Biochemist: The target is the signal recognition particle 19 kDa protein from Methanomicrobiales, possibly a single domain of it: MIIPVIRFTDQTVIMEDERILYPCYFNKELKRSEGRRVPVSAGITKPDTQNIYKAAKKAGLSARTEESKHPAHWTEKGGRIIVSWKGSKEILIKKIAEKLSEGN

The starting antibody Fv, numbered sequentially along each chain, is: VH: QVQLVQSGPEVKKPGASVKVSCKASGYNLTGLVISWVRQAPGQGLEWLGWIYLPSGTTNYAQKFQGRVTMTTDTSTSTASMELRSLRSDDTAVYYCARLELEPLNNPNDYTPTGFDPWGQGTLVTVSS VL: DIQMTQSPVSLSASVGDRVTITCRASQSVSNFLNWYQQKPGRAPKLLIYYASTLQTGGPSRFSGRGSETEFSLTISSLQPEDFATYYCQQVQSLPWTFGQGTKLEIK

Here is the predicted structure of the unmutated complex.
Amino acid sequence: MIIPVIRFTDQTVIMEDERILYPCYFNKELKRSEGRRVPVSAGITKPDTQNIYKAAKKAGLSARTEESKHPAHWTEKGGRIIVSWKGSKEILIKKIAEKLSEGN
Amino acid sequence: QVQLVQSGPEVKKPGASVKVSCKASGYNLTGLVISWVRQAPGQGLEWLGWIYLPSGTTNYAQKFQGRVTMTTDTSTSTASMELRSLRSDDTAVYYCARLELEPLNNPNDYTPTGFDPWGQGTLVTVSS
Amino acid sequence: DIQMTQSPVSLSASVGDRVTITCRASQSVSNFLNWYQQKPGRAPKLLIYYASTLQTGGPSRFSGRGSETEFSLTISSLQPEDFATYYCQQVQSLPWTFGQGTKLEIK
Repeated sequence: MIIPVIRFTDQTVIMEDERILYPCYFNKELKRSEGRRVPVSAGITKPDTQNIYKAAKKAGLSARTEESKHPAHWTEKGGRIIVSWKGSKEILIKKIAEKLSEGN
Repeated sequence: QVQLVQSGPEVKKPGASVKVSCKASGYNLTGLVISWVRQAPGQGLEWLGWIYLPSGTTNYAQKFQGRVTMTTDTSTSTASMELRSLRSDDTAVYYCARLELEPLNNPNDYTPTGFDPWGQGTLVTVSS
Repeated sequence: DIQMTQSPVSLSASVGDRVTITCRASQSVSNFLNWYQQKPGRAPKLLIYYASTLQTGGPSRFSGRGSETEFSLTISSLQPEDFATYYCQQVQSLPWTFGQGTKLEIK
């Protein structure tokens, strides 16, 4: 099976042990087809890059923010988070979601 | 919700060029991809290409390569399509439409879904 | 280029009828097949993407089926507002191509 792929130029060099996270992954108001990657119960309302960055720091992870935006996402303040992570991206997303739910 | 509003109708002679604009307005204009589709009178739909508004990256249908230029003005959230060396069989309604995308696992990779919403269409008539 | 062939080219039907329109691709498009509805003087409207997924806000009487080269759009109980021209579109391979359309008219 051949899946049609459109790629937009990534202006940021990312390393093999880095993962890109977009705030939309954690937005409980979006459908999965709109970019949500966590269950609704694990999401938050209108997440931004600062929310995700703080959650990564609370999880003990090295992270940085960048201004590049996910082309399919309309409400984001901008940017994405690059996190140092060698494991599965899905596990990383769950770990971040847990720290987001811990709130303040 | 995104709305697409196109420029008004055009009448051109063969050999001329035409430029149709498509202004995107409403909520969430970041990362917009605009596709262009035309429909000759009483006929079906034909895809011309798409443009990614933030960078101006384009992909043209081979049939129009060399005759079409798509551009963006990000300050006004406007995409434009110029068709050169017009012929009478270029007479059509020209539509802009947002290409919807779903993200894939690889960074910056997407798969197309469909076109929604569409602009109201711009009639371009090419006659001598 | 992948040719998309619709049948029938036109049909007449009554309110309440079950209607099925077909679309055939000249080579496999997997499930990357869309359906659009277009009324005279209006832009097309996305009804179905990925062969069978109803676009948000679309009426549940519309359903799509098929994969690879054979696809159909079914309207389970025709309503007055459904009289329009319907187009399939493949997005598997560039250039993206549409079927020639099926005009659905009131009997």

Structural biologist: All structures and binding effects here are computed, not measured.

Biochemist: What does heavy Val33→Ile do?

Structural biologist: This CDR-H1 valine rests against target Phe8. Predicted binding is essentially unchanged, so the starting design remains the reference. Isoleucine keeps that contact, while a shift in pose trades some others, so the extra carbon seems to bring no net benefit.

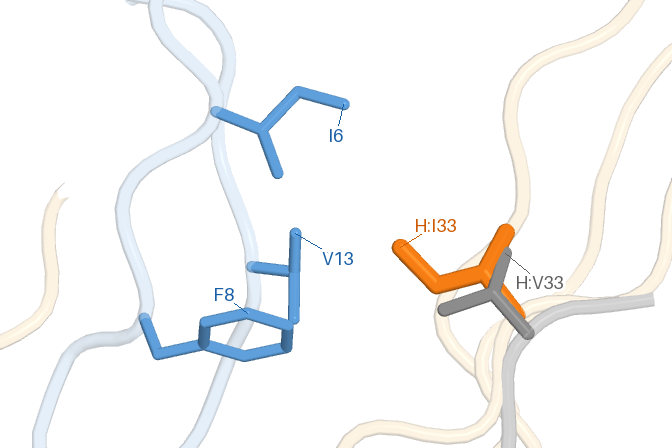
Heavy Val33→Ile near target Ile6, Phe8 and Val13, with the old side chain gray, the new one orange and target residues blue. In every panel, a dashed line is a polar contact in that particular model; only those that persist from model to model count as bonds in the text.

Biochemist: What about heavy Leu32→Phe and Tyr110→Asp with light Ser30→Tyr?

Structural biologist: Heavy Leu32 grazes target Pro71, and light Ser30 brushes target Met1 and Ile2. Heavy Tyr110, in CDR-H3, pairs backbones with target Ile6, contacts Phe8, His70 and Pro71, and hydrogen-bonds to His70. The variant is predicted to bind more weakly and is dropped. No reliable pose emerges. Losing the tyrosine ring may matter, but the three replacements cannot be separated.

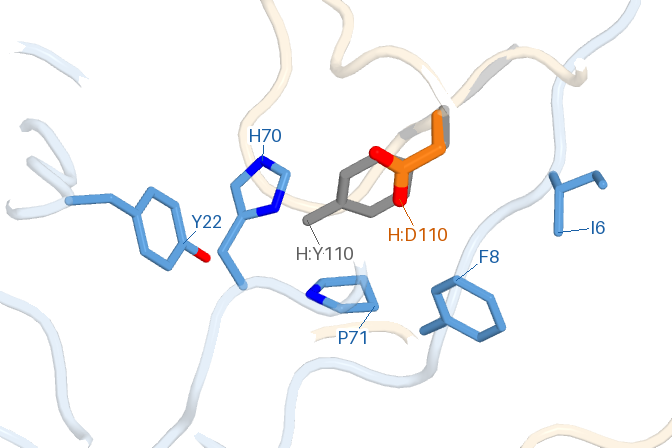
Heavy Tyr110→Asp beside target Ile6, Phe8, His70 and Pro71.

Biochemist: And heavy Tyr52→Leu?

Structural biologist: This CDR-H2 tyrosine lies against target Phe8 and Pro71. Predicted binding stays about level, and the reference stands. Leucine still reaches Phe8, in a different pose, suggesting that an aromatic ring is dispensable here.

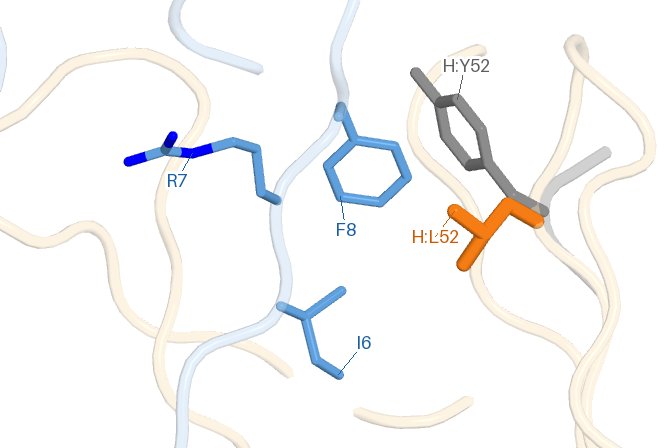
Heavy Tyr52→Leu with target Ile6, Arg7 and Phe8.

Biochemist: How does heavy Leu104→Lys fare?

Structural biologist: The leucine, in CDR-H3, touches target Val5. Predicted binding is reduced, so leucine stays. The variant's placement is uncertain, but a charged side chain plausibly suits this hydrophobic spot poorly.

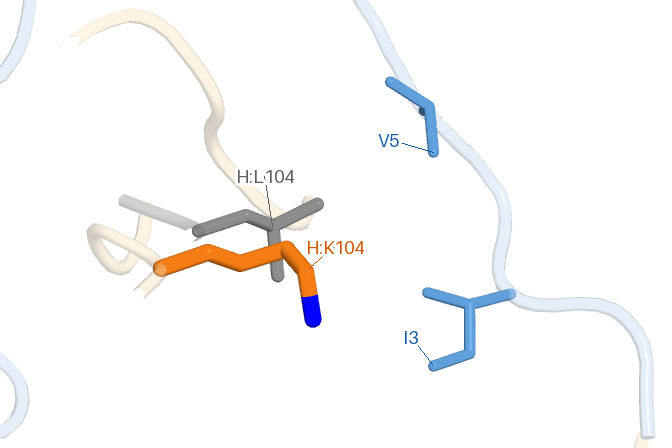
Heavy Leu104→Lys near target Ile3 and Val5.

Biochemist: What happens when heavy Tyr52→Arg joins light Phe32→Ala and Gln92→Met?

Structural biologist: Heavy Tyr52 contacts target Phe8 and Pro71. Light Phe32, in CDR-L1, covers target Ile3 and Pro4, and light Gln92, in CDR-L3, hydrogen-bonds to the target's Ile2 backbone. This variant is predicted to bind far more tightly and becomes the reference.

The pose shifts. Arginine retains target Phe8 and adds a salt bridge to Asp10. Alanine still meets target Pro4, while methionine lies along Ile2, Ile3 and Pro4. CDR-H1 also picks up target Thr12, Glu18 and Ser84. Charge pairing and a better nonpolar fit could both contribute, though no replacement earns the credit alone.

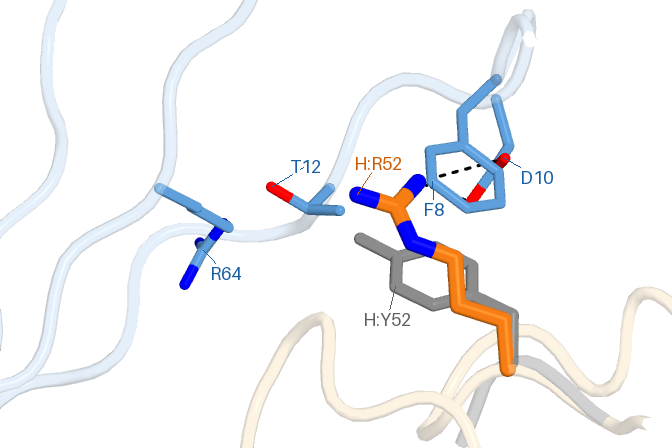
Heavy Tyr52→Arg among target Phe8, Asp10, Thr12 and Arg64.

Biochemist: What comes of heavy Thr30→Ser?

Structural biologist: This CDR-H1 threonine touches target Thr12 and Arg64, and its backbone hydrogen-bonds to Arg64. Predicted binding is improved, making this the reference. Serine preserves that bond and adds one to the target's Val13 backbone. Shedding the methyl group may let the hydroxyl orient more favorably.

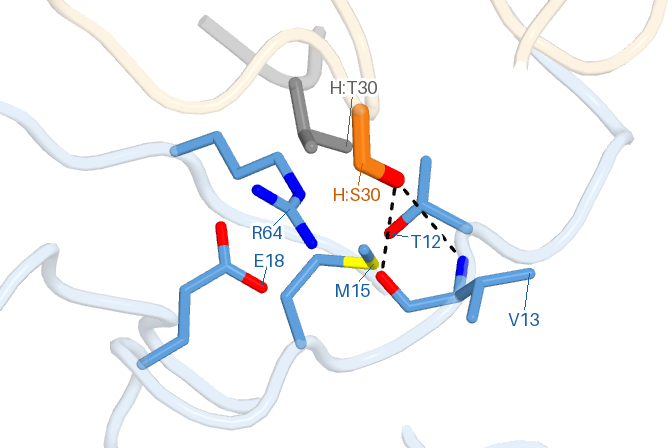
Heavy Thr30→Ser with target Thr12, Val13 and Arg64.

Biochemist: And heavy Pro54→Ser?

Structural biologist: The proline, in CDR-H2, only skims target Val13. The variant is predicted to bind more tightly and takes over as the reference. Serine hydrogen-bonds to target Asp10, which proline cannot do as a donor. That apparently outweighs losing the bond between heavy Ser30 and target Arg64.

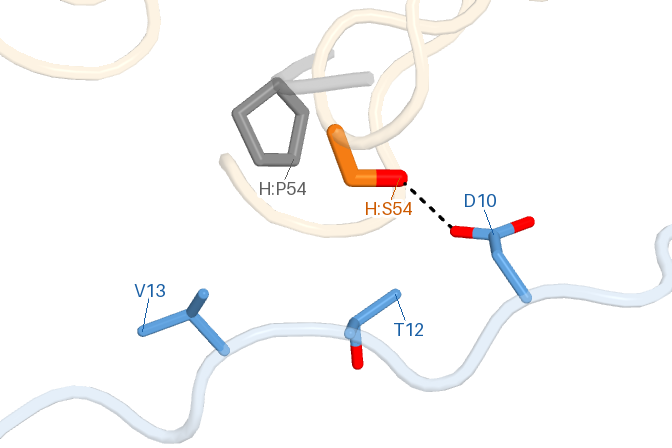
Heavy Pro54→Ser beside target Asp10, Thr12 and Val13.

Biochemist: What does heavy Pro103→Ile do?

Structural biologist: This CDR-H3 proline sits against target Tyr53 and Thr65, with a backbone hydrogen bond to Gln50. Predicted binding is sharply reduced, so proline is retained. Isoleucine instead meets target Glu66, Ser68, Gly79 and Arg80, and the shifted pose costs several CDR-H1 contacts. The ring probably holds the loop in a shape that fits.

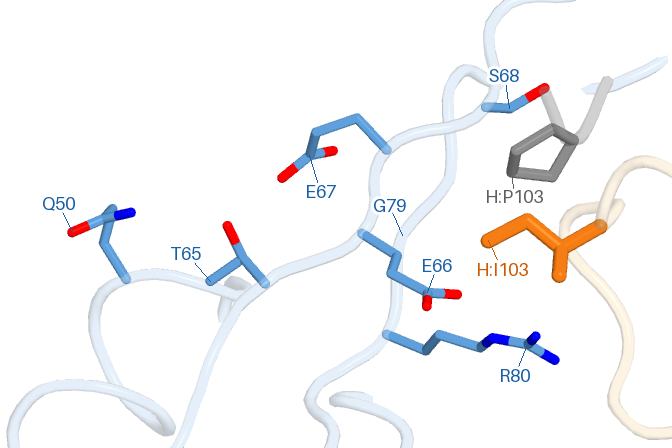
Heavy Pro103→Ile with target Gln50, Thr65, Glu66, Ser68, Gly79 and Arg80.

Biochemist: How about heavy Ser54→Leu, Ser55→Thr and Tyr110→Asn together?

Structural biologist: Both serines contact target Asp10, Ser54 through a hydrogen bond. Heavy Tyr110 pairs backbones with target Ile6, rests on Phe8 and, in this reference, hydrogen-bonds to Thr65. The combination is predicted to bind much more weakly and is discarded.

Leucine touches target Met15, and threonine supplies a hydrogen bond to Asp10. Asparagine keeps only the backbone pairing. The lost tyrosine contacts are a plausible cause, though not an isolated one.

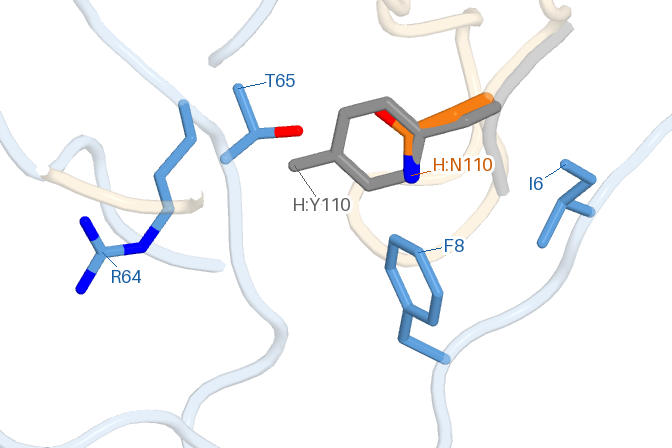
Heavy Tyr110→Asn near target Ile6, Phe8 and Thr65.

Biochemist: And heavy Pro107→Leu?

Structural biologist: This CDR-H3 proline nestles among target Thr49, Thr65, Glu66, Glu67 and Gly79, its backbone hydrogen-bonding to Thr65. Predicted binding falls steeply, leaving the reference in place. Leucine loses both target threonines, and heavy Asn108 lets go of target Phe8. A compact, rigid residue here likely positions its neighbors too.

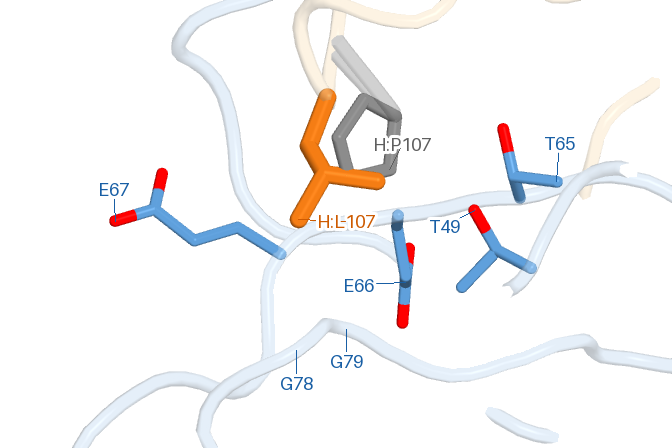
Heavy Pro107→Leu among target Thr49, Thr65, Glu66, Glu67 and Gly79.

Biochemist: What about heavy Asn28→Asp?

Structural biologist: The asparagine, in CDR-H1, hydrogen-bonds to target Arg64. The variant is predicted to bind far more weakly, so asparagine stays. Although a salt bridge might be expected, aspartate makes no lasting contact. The pose shifts, and heavy Tyr27 and Ser30 lose contacts too. Repulsion from nearby target Glu18 is one possible reason.

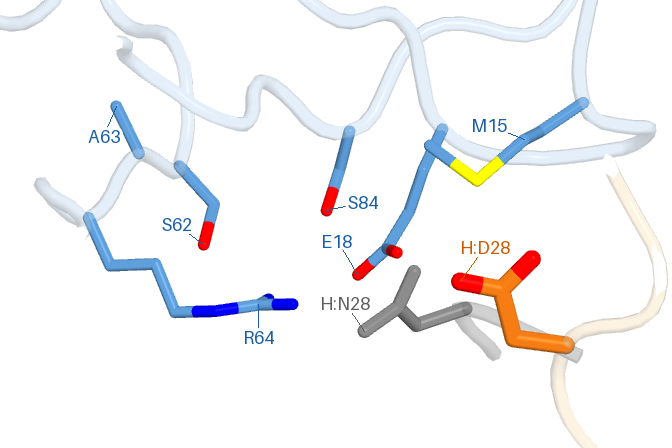
Heavy Asn28→Asp near target Glu18, Arg64 and Ser84.

Biochemist: What follows from heavy Arg52→Trp, Asn105→Gln and Pro107→Ser?

Structural biologist: Heavy Arg52 touches target Phe8 and forms the Asp10 salt bridge. Heavy Asn105 grazes target Thr49 and Gln50, and heavy Pro107 sits by target Thr65 through Glu67. Predicted binding is greatly reduced, and none is adopted. Without a dependable pose, I can only suspect the loss of the charge and the proline ring.

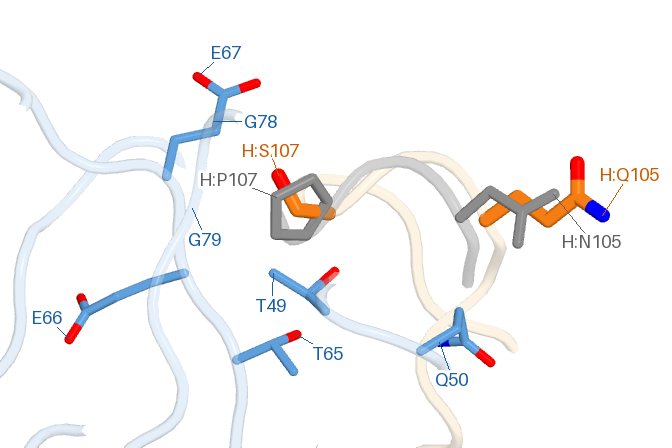
Heavy Pro107→Ser and Asn105→Gln with target Thr49, Gln50, Thr65 and Glu67.

Biochemist: And heavy Arg52→Thr, Asn105→Leu and Pro107→Thr?

Structural biologist: These start from the same contacts, around target Asp10, Gln50 and Thr65 respectively. Predicted binding is much weaker, and the reference holds. In a shifted pose, heavy Thr52 keeps target Phe8 without the salt bridge, heavy Leu105 reaches target Arg37, and heavy Thr107 has no stable partner. This fits a preference for proline at 107, although the other replacements may contribute.

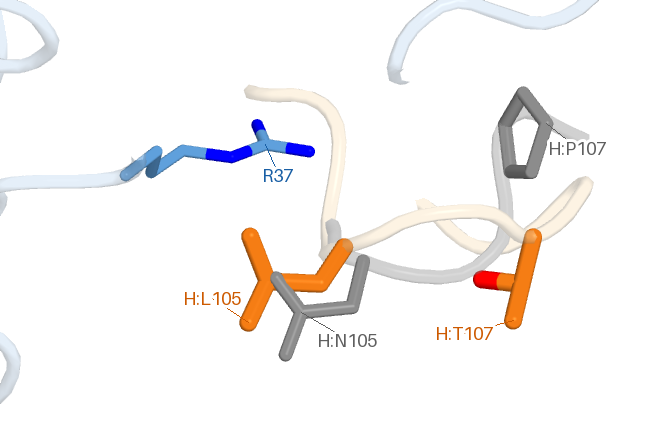
Heavy Pro107→Thr and Asn105→Leu with target Arg37.

Biochemist: How do heavy Asn28→Pro, Arg52→Lys and Asp109→Arg fare?

Structural biologist: Heavy Asn28 hydrogen-bonds to target Arg64, while heavy Arg52 and Asp109 form salt bridges with target Asp10 and Arg7 respectively. Heavy Asp109 also touches target Val5. The variant is predicted to bind much more weakly and is set aside.

The pose differs: proline lies against target Arg64, lysine pairs with target Glu16, and the new arginine meets target Thr12 and Ile14. Reversing the charge that faces target Arg7 could be disruptive, but its share is unknown.

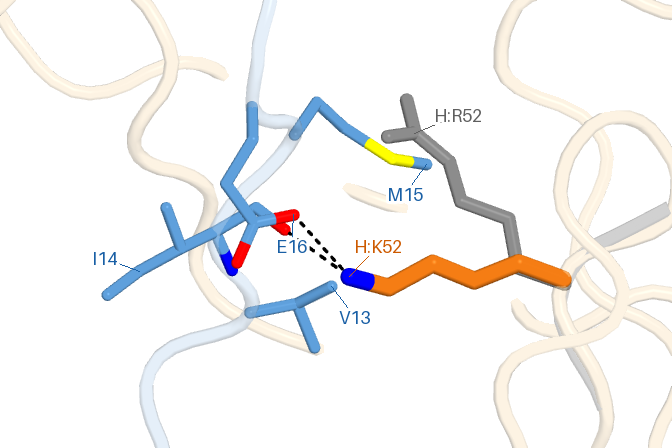
Heavy Arg52→Lys near target Ile14, Met15 and Glu16.

Biochemist: What about heavy Gly31→Asp and Pro112→Tyr with light Ala32→Ser?

Structural biologist: Heavy Gly31 lightly touches target Thr12 and Arg64. Heavy Pro112 rests on target Pro4 and Ile6, and light Ala32 also meets that Pro4. Predicted binding is strongly reduced, so the reference is kept. No trustworthy pose is available to explain why, though added bulk and polarity around target Pro4 might interfere.

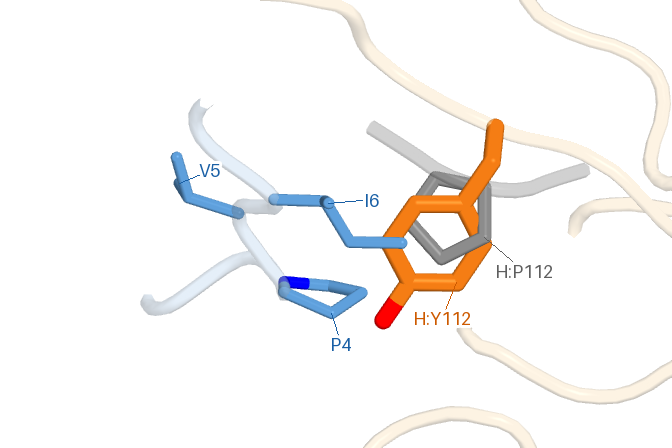
Heavy Pro112→Tyr beside target Pro4, Val5 and Ile6.

Biochemist: Which design is best overall?

Structural biologist: The one carrying heavy Thr30→Ser, Tyr52→Arg and Pro54→Ser with light Phe32→Ala and Gln92→Met. It has a confidently modelled interface and is predicted to bind far more tightly than the start: VH: QVQLVQSGPEVKKPGASVKVSCKASGYNLSGLVISWVRQAPGQGLEWLGWIRLSSGTTNYAQKFQGRVTMTTDTSTSTASMELRSLRSDDTAVYYCARLELEPLNNPNDYTPTGFDPWGQGTLVTVSS VL: DIQMTQSPVSLSASVGDRVTITCRASQSVSNALNWYQQKPGRAPKLLIYYASTLQTGGPSRFSGRGSETEFSLTISSLQPEDFATYYCQQVMSLPWTFGQGTKLEIK

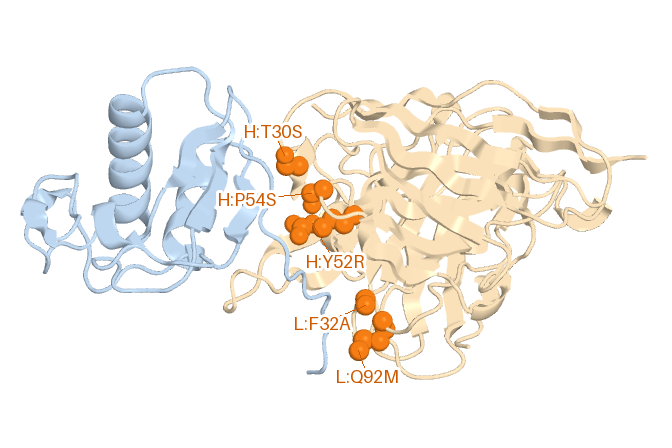
The final complex, with the target pale blue, the binder pale orange and side chains that differ from the start as orange spheres.

Biochemist: So what does this target want from a binder?

Structural biologist: The predictions favor nonpolar cover for target Ile2 through Phe8, supplied by light Ala32, Met92 and Trp96 and heavy Trp50, Leu104, Tyr110 and Pro112. Heavy Asn108 and Tyr110 pair backbones with that stretch. Around it, they favor matched polar partners: heavy Arg52 and Ser54 for target Asp10, heavy Asp109 for target Arg7, a small hydroxyl at heavy 30 for the target's Val13 backbone, and neutral heavy Asn28 for target Arg64. Prolines at heavy 103 and 107 suit the surface around target Thr65.

They argue against replacing those prolines, or putting lysine at heavy 104 or aspartate at heavy 28. Removing the heavy Tyr110 ring, reversing the charge at heavy 109 and enlarging heavy Pro112 also look unfavorable, though that evidence comes only from combined replacements.